# Mutating a minibinder against a Halobacillus response regulator

The target is a two-component system response regulator from Halobacillus, or possibly one domain of it.

Target sequence: MPTALIIDDSTFMRNWVRHILENQSFTVVAEANNGILGVVQYKTYSPDIVLMDVVMPKMNGVRALEMIINFDPQAKVIISSSLGDSYLVDQCATIGAYDFIQKPFFDRLPSILDNII

Starting binder: MPPTEADLTPEEREILRRLYAAFEALYGAGSEEARIFEAVLRTHPRIDKEDLDEMRRVLRALEARQ

Every structure and binding outcome described here is computed, not measured.

1. The first round tests Val40Ile, in the binder's second helix. The predicted verdict is a loss. Val40 rests against target Phe12, Trp16 and His19, and its backbone hydrogen-bonds to target Asn15. Isoleucine touches all these residues but lacks that bond, and binder Tyr27 lets go of target Asp107. The extra carbon may crowd a snug site, so valine stays.

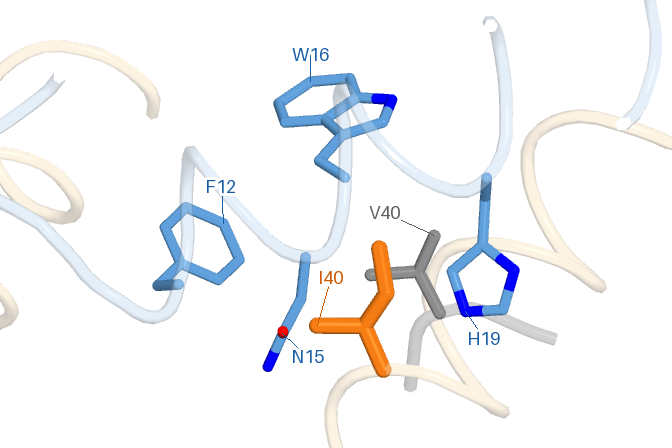
Val40Ile with target Phe12, Asn15, Trp16 and His19, showing the old side chain in gray, the new one in orange and the target's residues in blue. Here and below, any dashes link polar atoms that lie close in one sampled model; the text counts only contacts that most of the models share.

2. Should Val40Ala be adopted, the target is expected to be held about as tightly. Alanine gives up target Phe12 but keeps Trp16, His19 and the backbone bond to Asn15. The position seems to tolerate less bulk better than more, perhaps because a small side chain lets the helix sit close. With no clear gain, valine is retained.

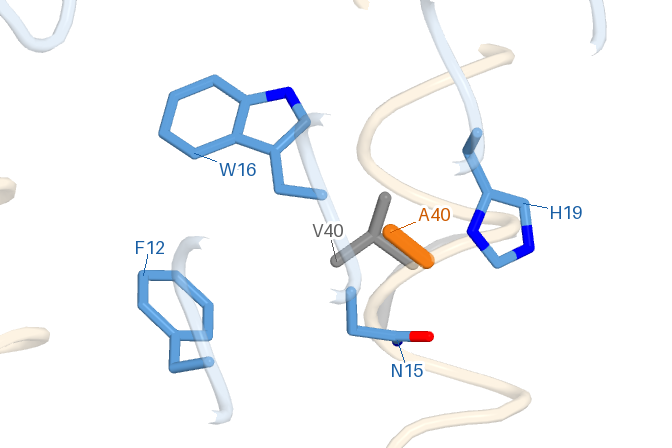
Val40Ala with target Phe12, Asn15, Trp16 and His19.

3. His44Ala probably leaves the binder gripping the target less tightly. From the loop after the second helix, the histidine ring lies against target Phe12, whereas alanine only grazes target Asn15. Binder Glu33 also comes near the like-charged target Asp107. Uncovering the phenylalanine is a plausible cost, and the mutation is dropped.

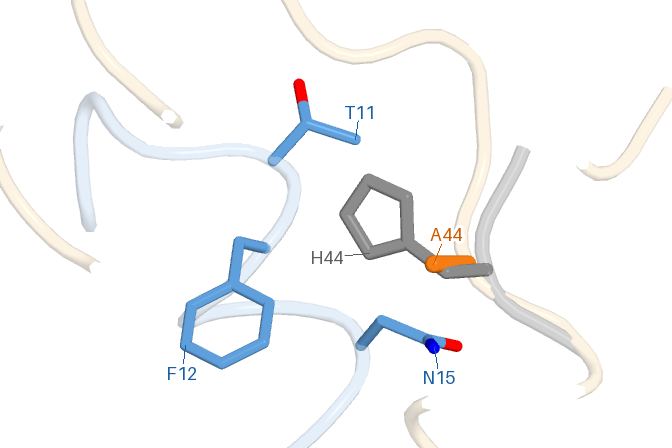
His44Ala with target Thr11, Phe12 and Asn15.

4. Applied to the best design so far, Glu54Ala is predicted to disfavor binding. This third-helix glutamate lies across target Ser10, Phe12 and Met13, while alanine reaches only Met13. Binder Asp51 gains hydrogen bonds to target Ser10 and the nearby backbone, apparently without compensating. A charged side chain can supply useful packing through its carbon stem, and Glu54 is kept.

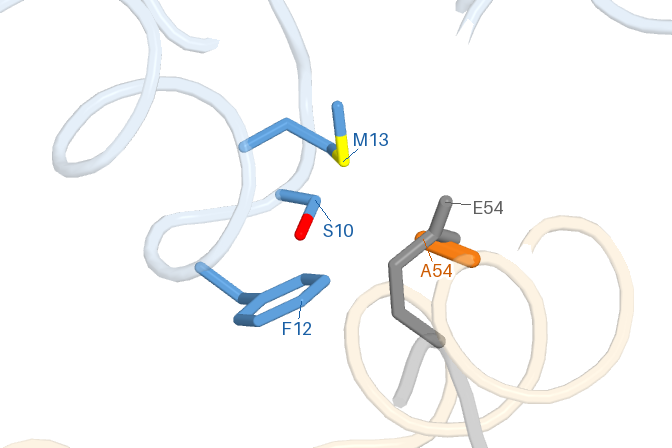
Glu54Ala with target Ser10, Phe12 and Met13.

5. The Glu38Asp variant is predicted to be better able to bind the target. Neither acid makes steady contact with the target from this second-helix position. Nearby, binder Val40 gains packing against target Asn15, and binder His44 touches target Thr11 and hydrogen-bonds to Asn15, although binder Ile36 leaves target His19. The shorter side chain may act indirectly, by adjusting how the helix sits. This becomes the best design so far.

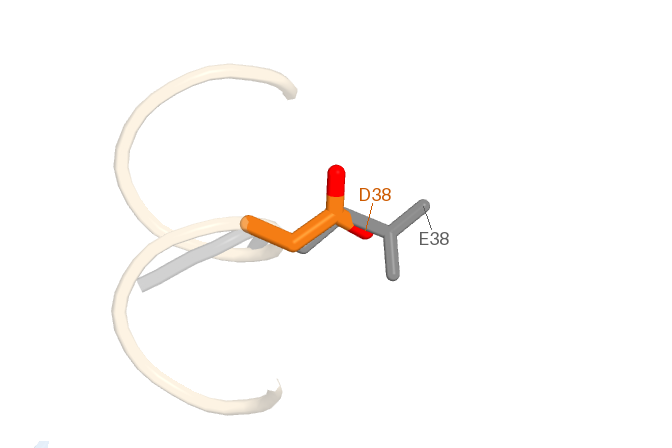
Glu38Asp, with no target residue close enough to be drawn.

6. Variant Tyr20Leu is classed as affinity-enhancing in the predictions. Neither side chain at this first-helix position steadily touches the target. Binder His44 even loses its new links to target Thr11 and Asn15, so the contacts do not explain the gain. Leucine favors helices and might suit the binder's own fold. It is carried forward with Asp38 in the best design so far.

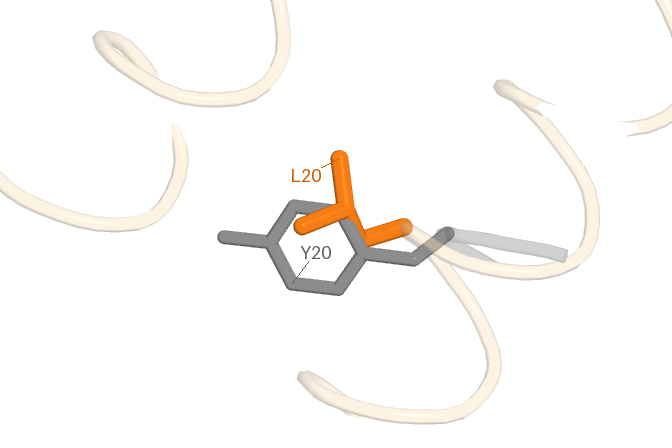
Tyr20Leu, with no target residue close enough to be drawn.

7. Next comes Leu16Arg, and the computed verdict is a large loss. This first-helix position has no steady target contact before or after, though binder Val40 loses its backbone bond to target Asn15. Replacing a hydrophobic side chain with a long, charged one may disturb the packing that holds the binder's helices together. Leucine stays.

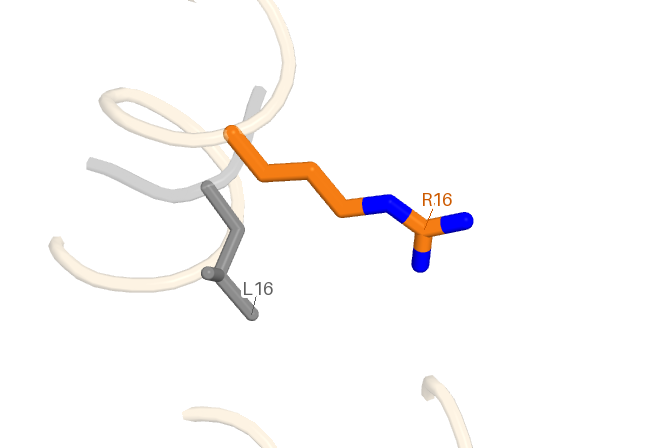
Leu16Arg, with no target residue close enough to be drawn.

8. Should Phe37Tyr be adopted, the model expects the target to be held far more weakly. Phe37, in the second helix, nestles against target Phe12 and Trp16. With tyrosine, the binder cannot be placed reliably, so its new contacts are unknown. The added hydroxyl may find neither room nor a hydrogen-bonding partner among those rings. The mutation is discarded.

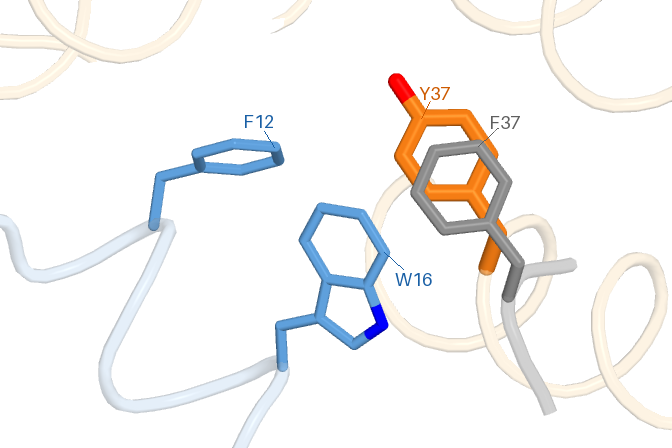
Phe37Tyr with target Phe12 and Trp16.

9. Glu32Ala probably leaves the binder holding the target about as tightly. Glu32, in the second helix, hydrogen-bonds to target Asn23, while alanine makes no lasting contact. Binder Arg35 loses its own bond to Asn23 as well. These bonds seem to be worth little, as is common where water can replace a polar partner. The best design so far is unchanged.

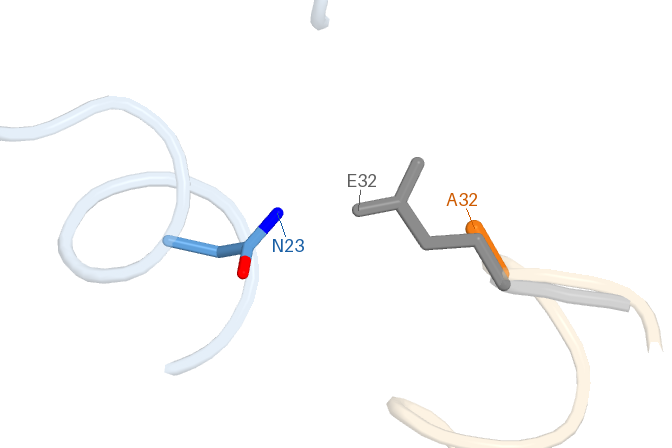
Glu32Ala with target Asn23.

10. Applied to the best design so far, Leu62Val disfavors binding in the model. Both side chains merely brush target Pro104 and Phe105 from the third helix, so direct contacts say little about the loss. Valine branches close to the backbone and suits a helix less well than leucine, which may be the reason. Leu62 remains.

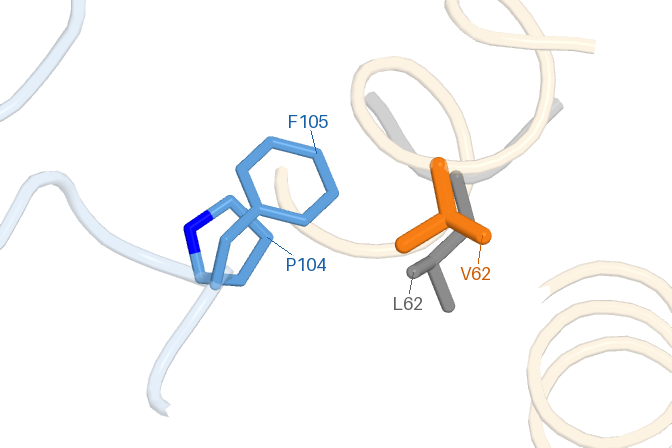
Leu62Val with target Pro104 and Phe105.

11. The His44Gly variant is predicted to be much less able to bind the target. Like alanine in round 3, glycine abandons target Phe12 and only skims Asn15. Binder Val40 loses its hold on Phe12 too. Both replacements suggest that the histidine ring is useful here, and glycine may further loosen the loop. Histidine is kept.

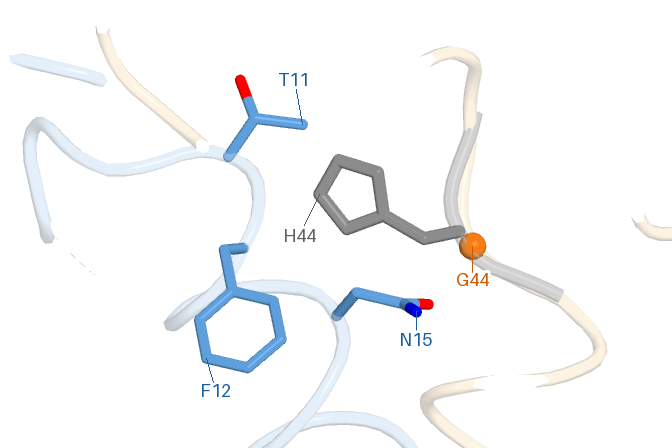
His44Gly with target Thr11, Phe12 and Asn15.

12. Variant Phe37Arg is classed as strongly affinity-lowering in the predictions. Arginine keeps none of the phenylalanine's contact with target Phe12 and Trp16, and the binder settles in a different position. Binder Tyr27 parts from target Asp107, and binder Glu32 from target Asn23. Together with round 8, this suggests that the aromatic patch needs a nonpolar partner, so Phe37 stays.

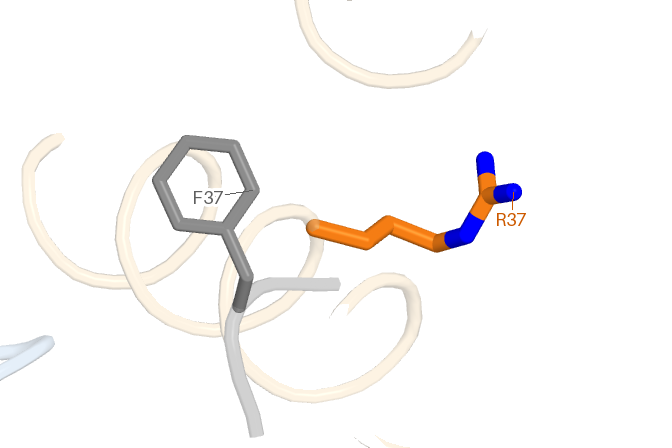
Phe37Arg, with the old binder laid onto the new pose and no target residue close enough to be drawn.

13. For Val58Thr, the predicted verdict is a large loss. Val58 reaches from the third helix to target Phe12, Trp16 and Pro104, and threonine keeps only Trp16 and Pro104. The side chains are similar in shape, but threonine has a hydroxyl in place of a methyl. Burying that polar group among hydrophobic rings is probably costly, and valine is retained.

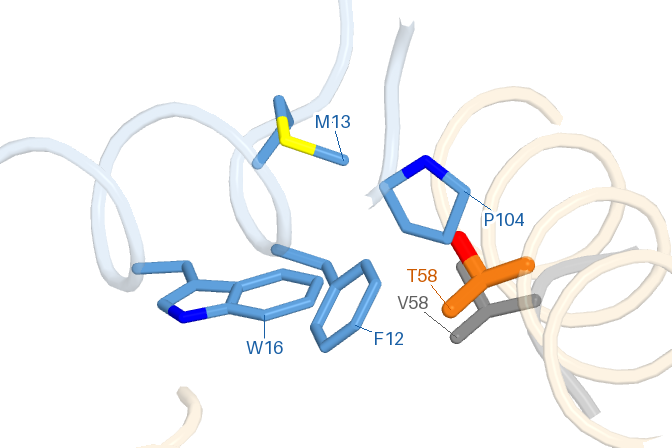
Val58Thr with target Phe12, Met13, Trp16 and Pro104.

14. Should Arg35Asn be adopted, the target is expected to be held much more weakly. Arginine hydrogen-bonds from the second helix to target Asn23, while the shorter asparagine makes no steady contact. That bond also vanishes in round 9 without apparent harm, so it is unlikely to be the whole explanation. Asparagine's poor fit in helices may contribute. Arg35 stays.

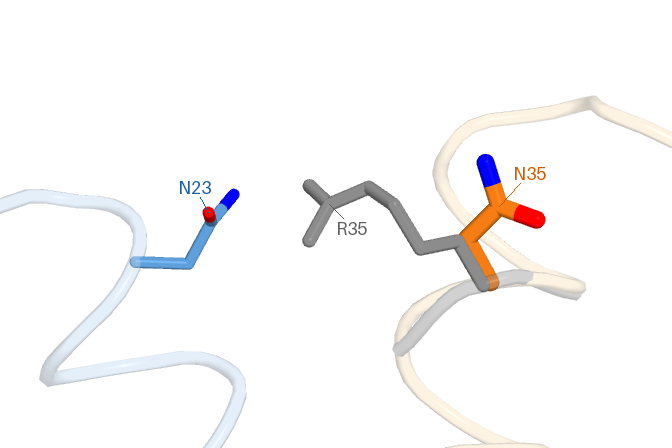
Arg35Asn with target Asn23.

15. Ala39Pro probably leaves the binder gripping the target far less tightly. Proline makes fuller contact with target His19 than alanine does, but it lacks the backbone NH that a helix relies on. Binder Val40 loses its bond to target Asn15, and binder Leu41 comes off target Phe12, consistent with a distorted second helix. The mutation is dropped.

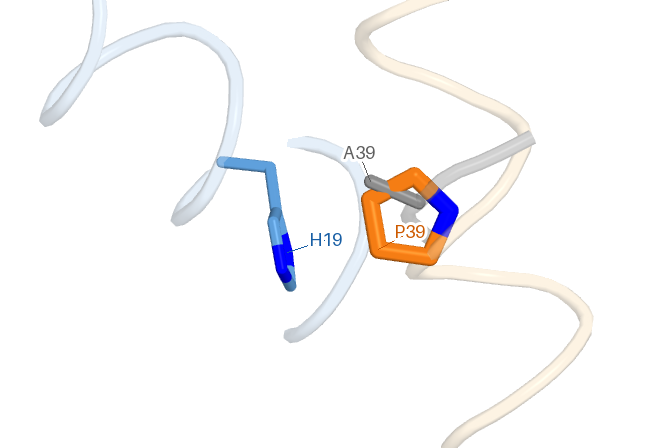
Ala39Pro with target His19.

16. Applied to the best design so far, Ala61Gly is predicted to disfavor binding strongly. The alanine methyl sits against target Pro104, whereas glycine has only a glancing contact with target Phe105. Removing the methyl likely costs both a close hydrophobic fit and some rigidity in the third helix. Alanine is kept.

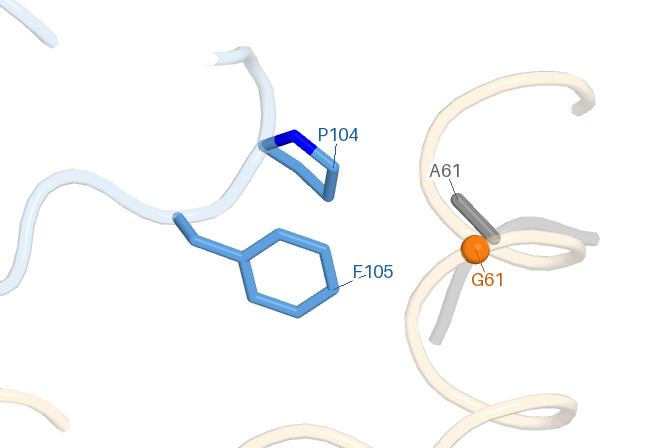
Ala61Gly with target Pro104 and Phe105.

The best design overall comes from round 6 and carries Tyr20Leu and Glu38Asp. It is predicted to bind far better than the starting binder, and its interface is modelled with confidence.

Final binder: MPPTEADLTPEEREILRRLLAAFEALYGAGSEEARIFDAVLRTHPRIDKEDLDEMRRVLRALEARQ

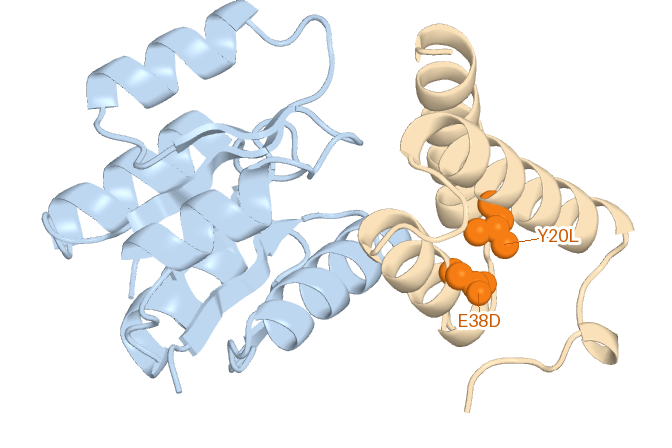
The final complex, with the target in pale blue, the binder in pale orange and the side chains that differ from the start as orange spheres.

For this target, the predictions favor close, nonpolar cover of its Phe12, Trp16 and Pro104. On the binder, that means phenylalanine at 37, valine at 58 and alanine at 61, with the ring of His44 against target Phe12 and the long side chain of Glu54 beside target Ser10 and Met13. Position 40 does best with valine or alanine, both of which preserve the backbone bond to target Asn15. Binder Phe23 and Met55 also cover the aromatic patch, and Tyr27 meets target Asp107, but these positions are untested.

Around that core, the predictions favor keeping Arg35, Ala39 and Leu62, while Glu32 appears dispensable. Positions without steady target contact matter too: Leu16 is worth keeping, and both predicted gains, Leu20 and Asp38, arise at such sites.

The predictions argue against hydroxyls or charges at binder positions 37 and 58, extra bulk at 40, trimming the side chains at 44 and 54, and proline or glycine within the contacting helices. New hydrogen bonds alone are a poor guide, since binder Asp51 repeatedly gains them in variants expected to bind more weakly.